This target is a zinc- or iron-chelating domain-containing protein from Chitinophagaceae, and the chain shown may be one domain of it: MKLTHQLNVIEQAGTEKEAENYQFRQFLYQQNSADIDVIVHELDAAITPQVDCTACGNCCQSLMINVTPVENERLASHLQMPVAEFTQQYIETSLQGDMIVNTIPCHFLQNKCCTVYEYRFQECRTFPGLHLPDFTGRLFSTFMHYGRCPIIYNVTEQLKQRLQWQYQPADTDS

The binder is a 65-residue miniprotein, and its starting sequence is: NMYEREKKKFKKRGYTVMMDSFGRLGLRDPKGKVVVDPNSLKEPQTEEDLKKIFERMEEIIEENQ

In silico complex, binder last:
């Protein structure tokens, strides 16, 4: 399976294919969710190992990363830092008490690689989430990352081929 | 597109629009502090949802002035 890995090509496609991907989302909303999941899970299993996220780094450069108190304590312990010092140095707490990594790009990104990969936060472990059930329930958020994530881009383009779906601008004007 | 256009407009005022892995949007003020928590807003499902989120961000900025 030949993949597109170049981030600038993927970003360009995200801009150029907005209308196409809108139509594709509308098509997917009409499909059986479990049937789509079977195909998406197969594509994710085939594509994700071919994308080296420790060499890509693009999500670490751009995502707002949510952190739970348990994860905060775990990473602080791994780095042999008191939790209060770790929190003061790396974490922003919102007015509502929610925690995020206090910088974008993430502090732990060096040379396109996460320096704490084995202890990374759950959000980082789960993204892009194409192994999860109910792909058609997350279409809008997934496609907001289409131009940023090689895994999402390549799974999406292969899904179009597997479903034999083609963009037809005359059929979907709204 | 609307997201990039709105993000740029907020940036000119010193605010940074952020997005998490679930597509939820947050806002950081000019001092770097998070003033819109992604857990306080609904995950957008449509372009109209995005528009309402940006309108809510504007309301929050005005409330904090």
């Amino acid at each position: 399976m030949k993949l597109t890995h170049q981030l600038n090509v993927i970003e360009q496609a995200g801009t150029e294919k907005e209308a196409e991907n809108y139509q594709f989302r509308q098509f997917l909303y009409q499909q059986n969710s479990a049937d789509i999941d079977v195909i998406v899970h197969e594509l994710d299993a085939a594509i994700t190992p071919q994308v080296d996220c420790t060499a890509c780094g693009n999500c670490c450069q751009s995502l707002m990363i949510n952190v739970t108190p348990v994860e905060n304590e775990r990473l602080a312990s791994h780095l042999q830092m008191p939790v209060a010092e770790f929190t003061q140095q790396y974490i922003e707490t919102s007015l509502q008490g929610d925690m995020i990594v206090n910088t974008i790009p993430c502090h732990f990104l060096q040379n396109k690689c996460c320096t704490v990969y084995e202890y990374r936060f759950q959000e980082c472990r789960t993204f892009p989430g194409l192994h999860l059930p109910d792909f058609t329930g997350r279409l809008f958020s997934t496609f907001m990352h289409y131009g940023r994530c090689p895994i999402i881009y390549n799974v999406t383009e292969q899904l179009k081929q597997r479903l034999q779906w083609q963009y037809q601008p005359a059929d979907t004007d709204s | 597109n609307m997201y990039e256009r709105e993000k740029k407009k907020f940036k000119k005022r010193g605010y940074t629009v952020m997005m998490d892995s679930f597509g939820r949007l947050g806002l950081r003020d000019p001092k770097g502090k998070v003033v819109v928590d992604p857990n306080s807003l609904k995950e957008p499902q449509t372009e109209e949802d995005l528009k309402k989120i940006f309108e809510r961000m504007e309301e929050i900025i005005e409330e904090n002035q």

The starting design lays two strands, the loops around them and one face of its second helix against the target. Strand residues Met18, Met19 and Asp20 sit near the target's Met64, Ile104, Met144 and His145, with Met19 pairing backbone to backbone with Met64. Beside them, the binder's Ser21 hydrogen-bonds to the target's Glu123. In the loop after the second strand, Asp37 hydrogen-bonds to Ser94 and Asn39 to Asp98, although Asp37 also lies close to the like-charged Asp98. At the start of the second helix, Glu47 forms a salt bridge with the target's Arg25, while Pro44 and Leu50 rest against Phe140. Near the binder's start, Asn1 meets Glu18 and Tyr3 meets Met144.

Both the complexes and the binding outcomes described here are computed from models, not measured. Each mutant is compared with the best design so far, and it replaces that design only if it is predicted to bind better.

What happens when Glu43, in the loop before the second helix, becomes isoleucine, Glu43Ile?

Prediction: the substitution is neutral, so the starting design remains the best design so far. Glu43 only grazes the target's Ser141, and Ile43 has no lasting contact at all. With so little at stake on either side, swapping a charged side chain for a greasy one probably has little to act on.

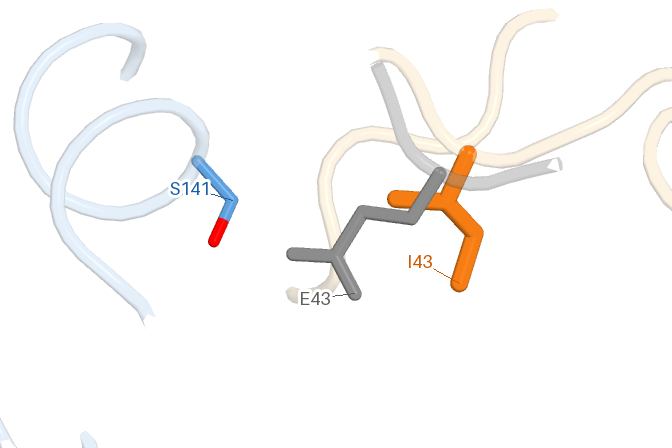
In this close-up of Glu43Ile, the old side chain is gray, the new one orange and the target's Ser141 blue. These views use one predicted model apiece and draw its polar contacts as dashes; the text counts only contacts that most of the models share.

Does Tyr3, on the first helix, need its hydroxyl group? The mutant is Tyr3Phe.

Prediction: binding affinity is essentially unchanged, and the best design so far stays as it is. Tyrosine and phenylalanine both lie against the target's Met144. The aromatic ring is common to the two, so it is probably the part that matters here, with the hydroxyl adding little.

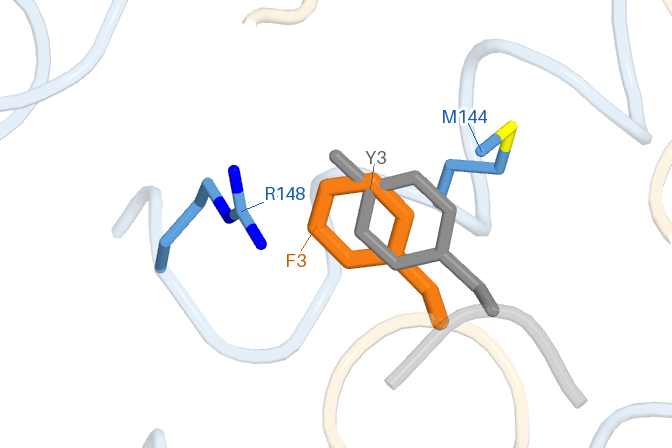
Close-up of Tyr3Phe with the target's Met144 and Arg148.

Can Asp37, in the loop after the second strand, be lengthened while keeping its charge, as Asp37Glu?

Prediction: the mutant is a poorer predicted binder and is not carried forward. Glu37 keeps the hydrogen bond to the target's Ser94 but no longer packs against Asp98, though its negative charge remains close by. A new salt bridge between the binder's Glu4 and the target's Arg148 does not make up the difference. The longer acidic side chain probably fits this spot less well.

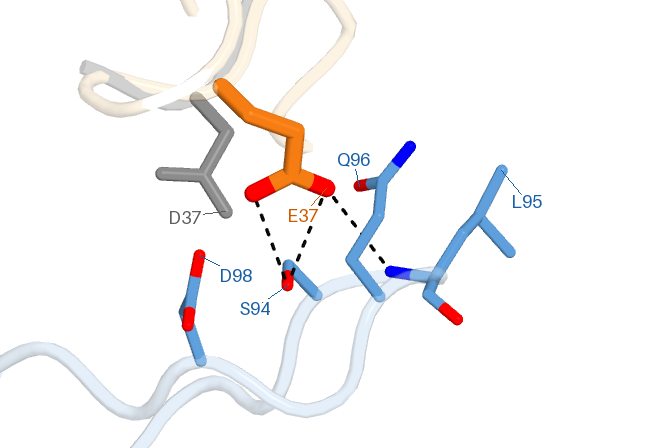
Close-up of Asp37Glu with the target's Ser94, Leu95, Gln96 and Asp98.

What does a single methyl group do at Gly23, where the second strand begins? The substitution is Gly23Ala.

Prediction: it is beneficial, and this mutant becomes the best design so far. Gly23 makes only slight contact with the target's Ser141 and His145, whereas Ala23 packs against Ser141 and Met144. The backbone of the neighboring Ser21 also gains a hydrogen bond to His145. A small nonpolar side chain probably adds useful contact without demanding much room.

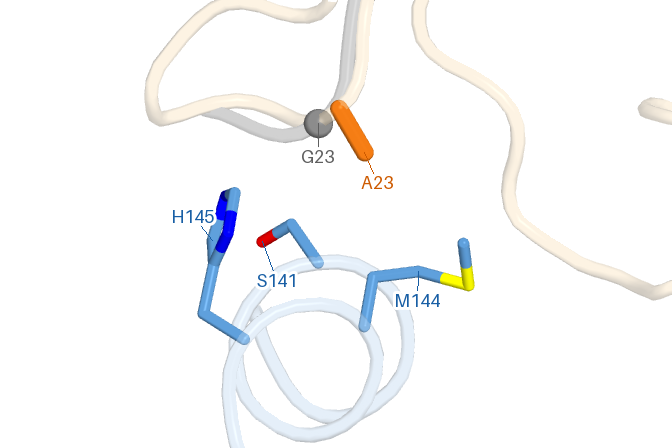
Close-up of Gly23Ala with the target's Ser141, Met144 and His145.

What if both ends of the contact surface change together, with Asn1Gln at the first residue and Pro44Glu just before the second helix?

Prediction: the pair impairs binding, and the Ala23 design is kept. Gln1 has a weaker hold on the target's Glu18 than Asn1 does. Glu44 leaves Phe140 and lies against Arg138 instead. Around Glu123, Ser21 loses its contacts while Phe22 and Arg24 gain some. Giving up a nonpolar contact with an aromatic ring may be part of the cost, but the two substitutions are not separated.

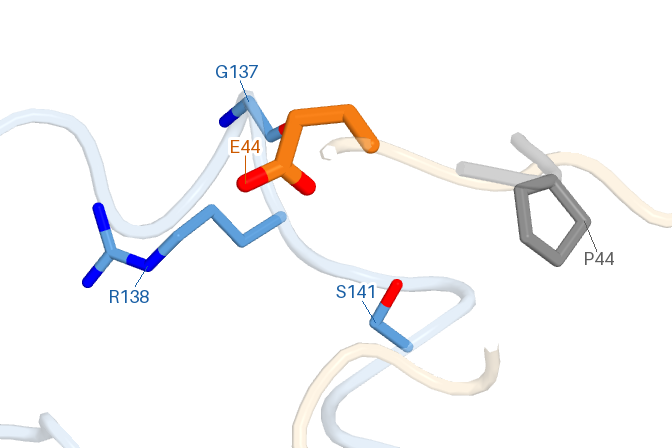
Close-up of Pro44Glu, the old binder laid onto the new pose, with the target's Gly137, Arg138 and Ser141.

How does the design respond to Arg24Ile on the second strand, Asn39Asp in the loop after it and Leu50Ile on the second helix?

Prediction: this mutant is a much poorer predicted binder, so the best design so far does not change. The binder shifts on the target, and Glu47 loses its salt bridge with Arg25. Asp39 also loses the contacts that Asn39 makes with the target's Asp98, plausibly because two negative charges repel. Ile50 still packs against Phe140, and residue 24 touches the target only lightly before and after. The share of each substitution remains unknown.

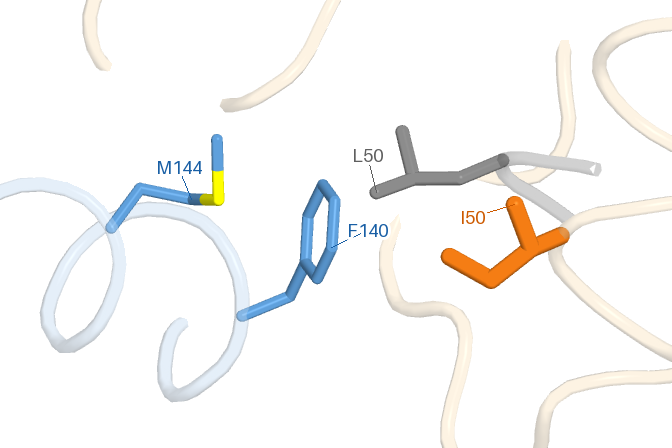
Close-up of Leu50Ile with the target's Phe140 and Met144.

What if residue 39 turns positive instead, as Asn39Lys, alongside Leu50Gln on the second helix?

Prediction: affinity is higher, and this double mutant is the new best design so far. Lys39 gives up the hydrogen bond to the target's Asp98 but packs against both Asp98 and Asn66. Gln50 stays against Phe140, as Leu50 does. Nearby, Arg24 now forms a salt bridge with Glu123, while Ser21 lets go of that residue. A positive side chain beside Asp98 is a plausible source of the gain, though the pair is never split.

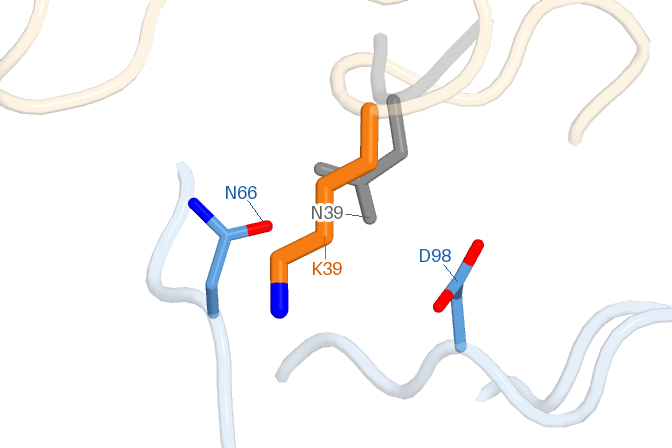
Close-up of Asn39Lys with the target's Asn66 and Asp98.

Does it matter if Arg56, far along the second helix, becomes aromatic, as Arg56Phe?

Prediction: the substitution is deleterious, and the best design so far is retained. Neither side chain has a steady contact with the target, so the effect is not a direct one. Elsewhere, the salt bridge between Arg24 and the target's Glu123 disappears, and Ser21 takes up Glu123 again. These contacts do not clearly explain the result.

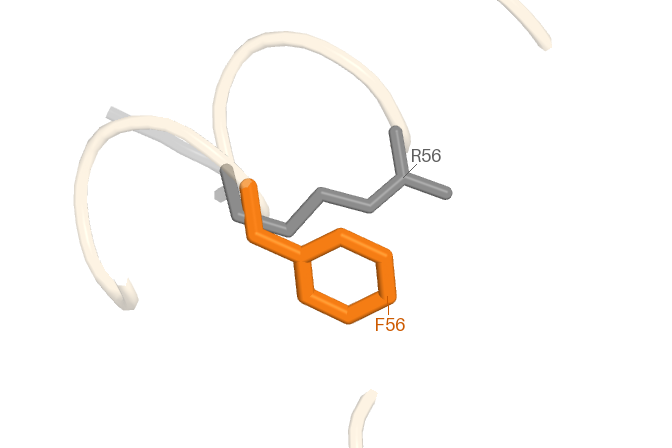
Close-up of Arg56Phe, where no target residue is close enough to be drawn.

What remains if Asp37 is cut back to a methyl group, as Asp37Ala?

Prediction: binding is about the same, so the design with Asp37 stays the best so far. Ala37 loses the hydrogen bond to the target's Ser94 but still packs against Asp98. Lys39 loses its own packing on Asp98, while Val34 gains contact with Ile100. Removing a negative charge from beside Asp98 may offset the lost hydrogen bond.

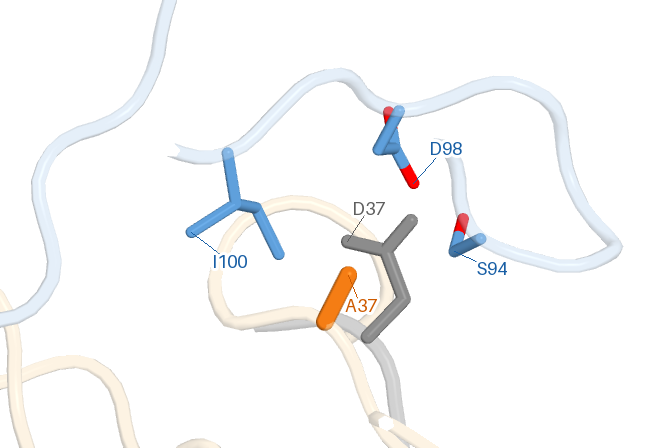
Close-up of Asp37Ala with the target's Ser94, Asp98 and Ile100.

Can the first residue become greasy and a strand acid grow longer, in the mutant Asn1Met with Asp20Glu?

Prediction: the combination is strongly deleterious and is set aside. Met1 has only light contact with the target's Gly14 and Glu18. Glu20 keeps its packing on Met64 and its hydrogen bond to Asn66, yet the backbone hydrogen bond from residue 20 to His145 is gone. So is the salt bridge between Arg24 and Glu123. The extra length at position 20 may disturb the strand, but the contribution of Asn1Met is not isolated.

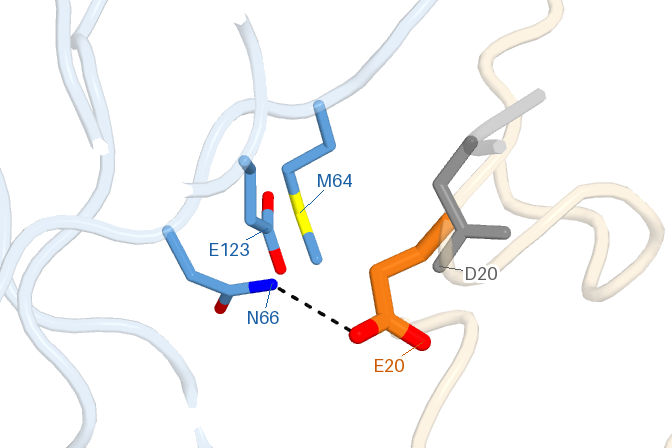
Close-up of Asp20Glu with the target's Met64, Asn66 and Glu123.

What follows from placing a charge in the first strand with Met19Glu, while the loop before the second helix takes Pro44Val and Gln45Phe?

Prediction: binding is severely impaired, and the best design so far stands. Glu19 keeps its backbone pairing with Met64 and gains a salt bridge with the target's Arg148, but it no longer packs on His145. Val44 still packs against Phe140, and Phe45 touches the target as lightly as Gln45 does. One possible reason is that a charged side chain suits the surroundings of Met144 less well than methionine, although three substitutions share the outcome.

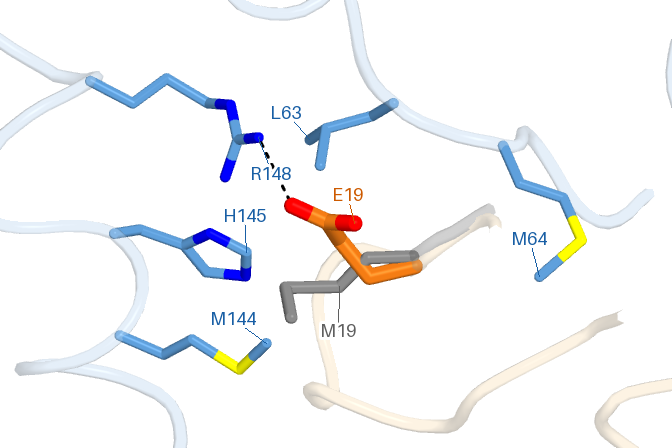
Close-up of Met19Glu with the target's Leu63, Met64, Met144, His145 and Arg148.

How much depends on the side chains of Tyr3 and Glu47 when both helices receive valine, as Tyr3Val and Glu47Val?

Prediction: the mutant binds less well than the best design so far, which is kept. Val3 scarcely reaches the target's Met144. Val47 loses both the salt bridge with Arg25 and the packing on Tyr22, leaving a light touch on Phe140. Valine is smaller than tyrosine and lacks glutamate's charge, so both sites plausibly contribute, in unknown proportions.

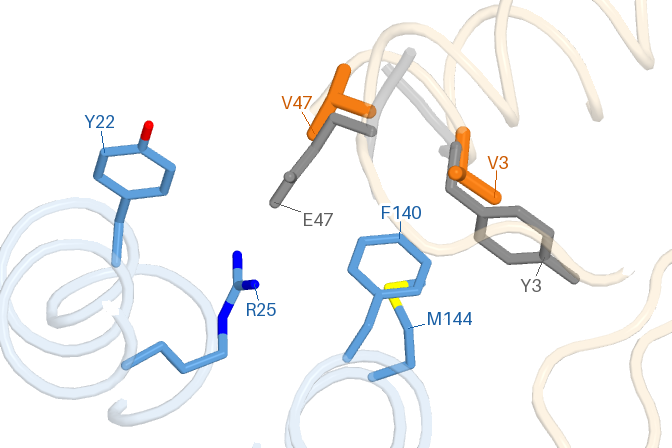
Close-up of Glu47Val and Tyr3Val with the target's Tyr22, Arg25, Phe140 and Met144.

What if three side chains change in polarity or charge at once: Met18Asn on the first strand, and Glu43Gln and Thr46Asp in the loop before the second helix?

Prediction: the triple mutant is a better predicted binder and becomes the best design so far. Asn18 still packs against the target's Met64 and Ile104. Gln43 and Asp46 make only slight contacts, with Ser141 and Phe140. Away from these sites, Arg28 gains a hydrogen bond to the backbone of Val101 and Val34 packs on Ile100, while Ala23 loses touch with Phe140. The added contacts fit the gain, but they do not show which substitution is responsible.

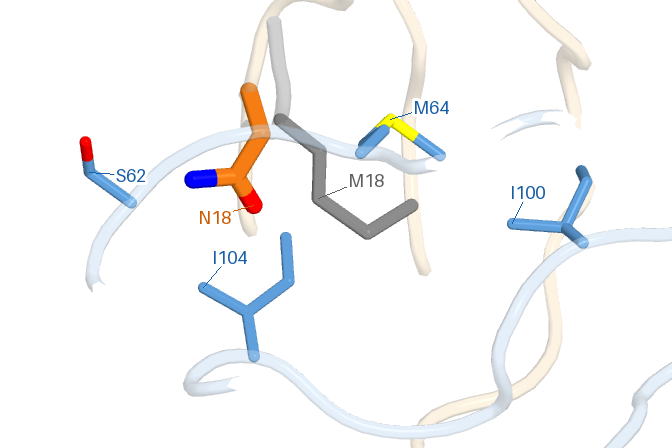
Close-up of Met18Asn with the target's Ser62, Met64, Ile100 and Ile104.

Would the loop after the second strand accept Asp37Ile and Ser40His, with Asp46Val added near the second helix?

Prediction: affinity is much lower, so the Asn18 design is retained. Ile37 loses the hydrogen bond to the target's Ser94, though it packs on Asp98 and Ile100. His40 loses the contact that Ser40 has with Gln96, and residue 46 barely changes. The salt bridge between Arg24 and Glu123 is lost as well. A bulky greasy side chain may suit this polar stretch poorly, but the three effects cannot be told apart.

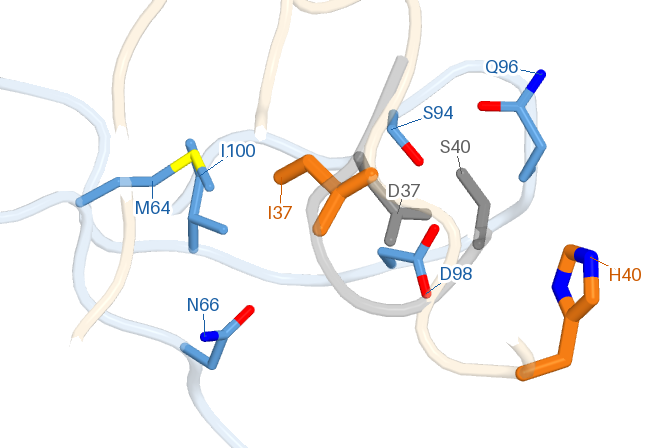
Close-up of Asp37Ile and Ser40His with the target's Met64, Asn66, Ser94, Gln96, Asp98 and Ile100.

What about an aromatic ring at the same place, Asp37Phe, together with Lys42Ser and Pro44Lys further along?

Prediction: this is a poorer predicted binder, and the best design so far remains in place. Phe37 has no steady contact with the target, so everything Asp37 does there is lost. Lys44 leaves Phe140 and only brushes Tyr29, while residue 42 has no steady contact in either form. Phe37 is probably too large to settle where aspartate does, but the loss at Pro44 may count too.

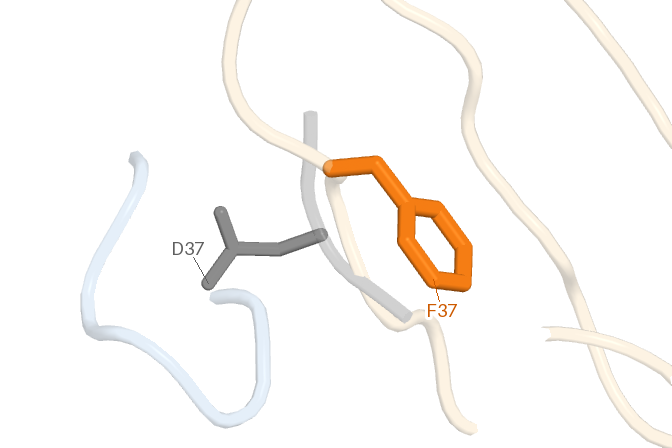
Close-up of Asp37Phe, the old binder laid onto the new pose, where no target residue is close enough to be drawn.

Can two loop residues and a helix acid change together, as Lys33Val, Ser40Gln and Glu47Val?

Prediction: the mutant is strongly deleterious and is not adopted. Gln40 keeps its packing on the target's Gln96 and adds a hydrogen bond to Asp98. Val47, however, loses the salt bridge with Arg25 and the packing on Tyr22. Val33 touches Glu92 only lightly, as Lys33 does. Losing charge opposite Arg25 is a likely part of the cost, although Lys33Val also removes a positive charge near Glu92.

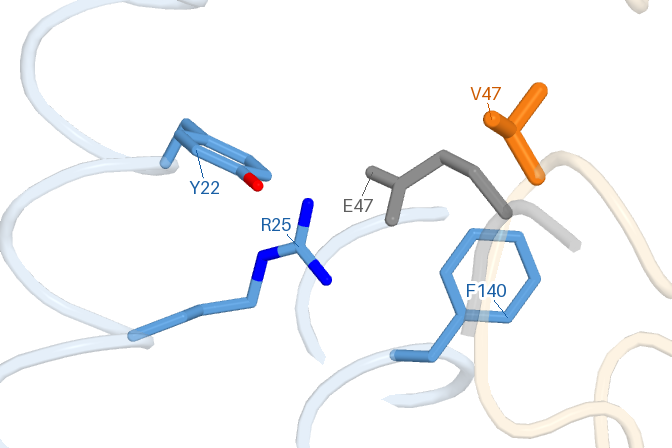
Close-up of Glu47Val with the target's Tyr22, Arg25 and Phe140.

What do two new acids on the paired strands do, Asn18Asp on the first and Gly26Asp on the second?

Prediction: they impair binding, and the best design so far keeps Asn18 and Gly26. Asp18 holds on to the target's Ile104 but loses Met64, which Asp26 now packs against. Arg28 loses its hydrogen bond to the backbone of Val101, and Arg24 its salt bridge with Glu123. Extra negative charge may be unwelcome on a target surface that already carries Glu92, Asp98 and Glu123, but which acid costs more is unclear.

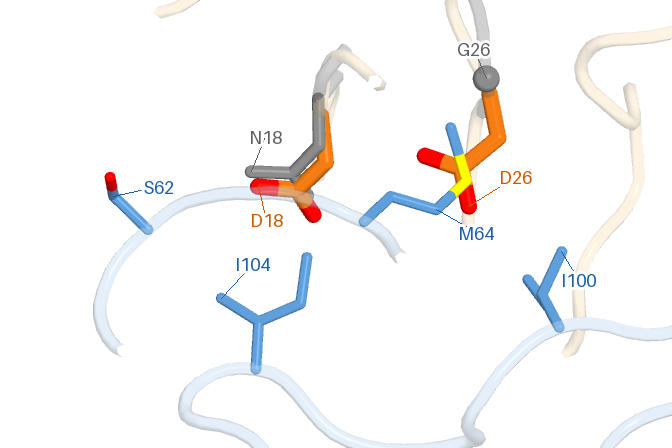
Close-up of Asn18Asp and Gly26Asp with the target's Ser62, Met64, Ile100 and Ile104.

What happens when Ala23 on the second strand gains a charge as Ala23Asp, while the loop after it takes Pro38Ile and Lys39His?

Prediction: the triple mutant is far poorer, and the best design so far is unchanged. The model does not settle on a reliable placement for this binder, so its new contacts cannot be read. In the design it is compared with, Ala23 packs on the target's Ser141 and Met144, Pro38 on Met64, and Lys39 on Asn66 and Asp98. Putting a charge beside Met144 is one plausible problem, but the substitutions are not separated.

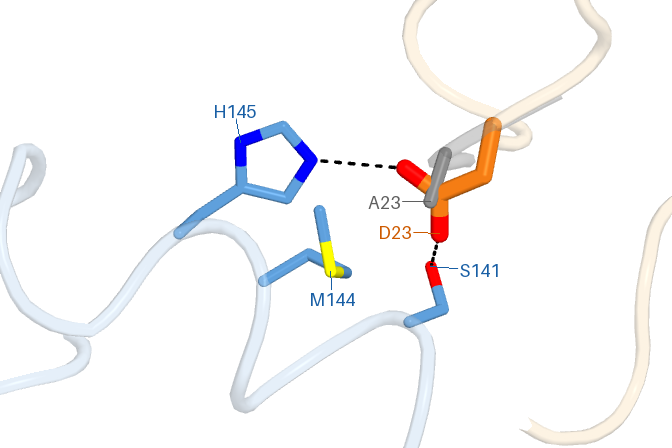
Close-up of Ala23Asp with the target's Ser141, Met144 and His145.

The overall best design is therefore the one carrying Met18Asn, Gly23Ala, Asn39Lys, Glu43Gln, Thr46Asp and Leu50Gln, and it is predicted to bind far better than the starting design. Its sequence is: NMYEREKKKFKKRGYTVNMDSFARLGLRDPKGKVVVDPKSLKQPQDEEDQKKIFERMEEIIEENQ

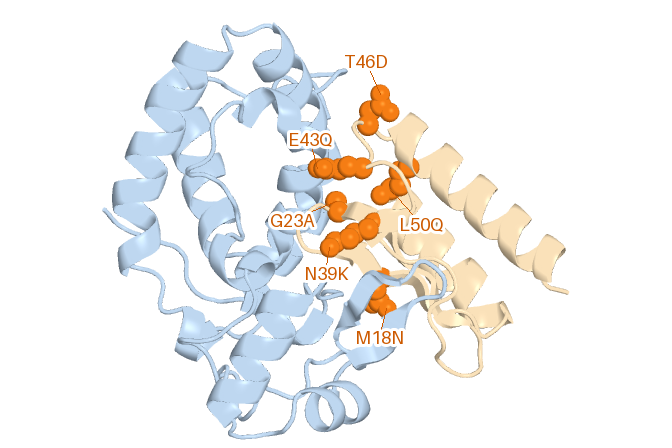
The whole final complex, with the target pale blue, the binder pale orange and the side chains that differ from the start shown as orange spheres.

Taken together, the predictions favor a binder that matches this target region by region. Beside Ser141 and Met144, position 23 wants a small nonpolar side chain: alanine improves on glycine by itself, while aspartate appears only in a failing group. Next to it, position 3 accepts tyrosine or phenylalanine, and valine looks too small. Methionine at 19 and aspartate at 20 are best left alone, since their glutamate replacements occur only in much poorer mutants.

Near Asp98, lysine at 39 is favored over asparagine, aspartate or histidine, although every comparison there includes other substitutions. At 37, aspartate and alanine are predicted to be equivalent and glutamate is worse; isoleucine and phenylalanine both belong to losing groups. Asparagine is a good choice at 18, with aspartate doubtful.

Around Arg25 and Phe140, glutamate at 47 offers a matching charge, and both mutants that lose it are poorer. Proline at 44 gives nonpolar contact with Phe140, and no group that replaces it does well. Position 50 can be glutamine, which keeps that contact. Position 43 is forgiving, whereas Arg56 is worth keeping even though its contacts do not say why. Above all, the predictions advise against adding negative charge near Asp98 and Glu123, and against trading a fitted side chain for a merely larger or greasier one.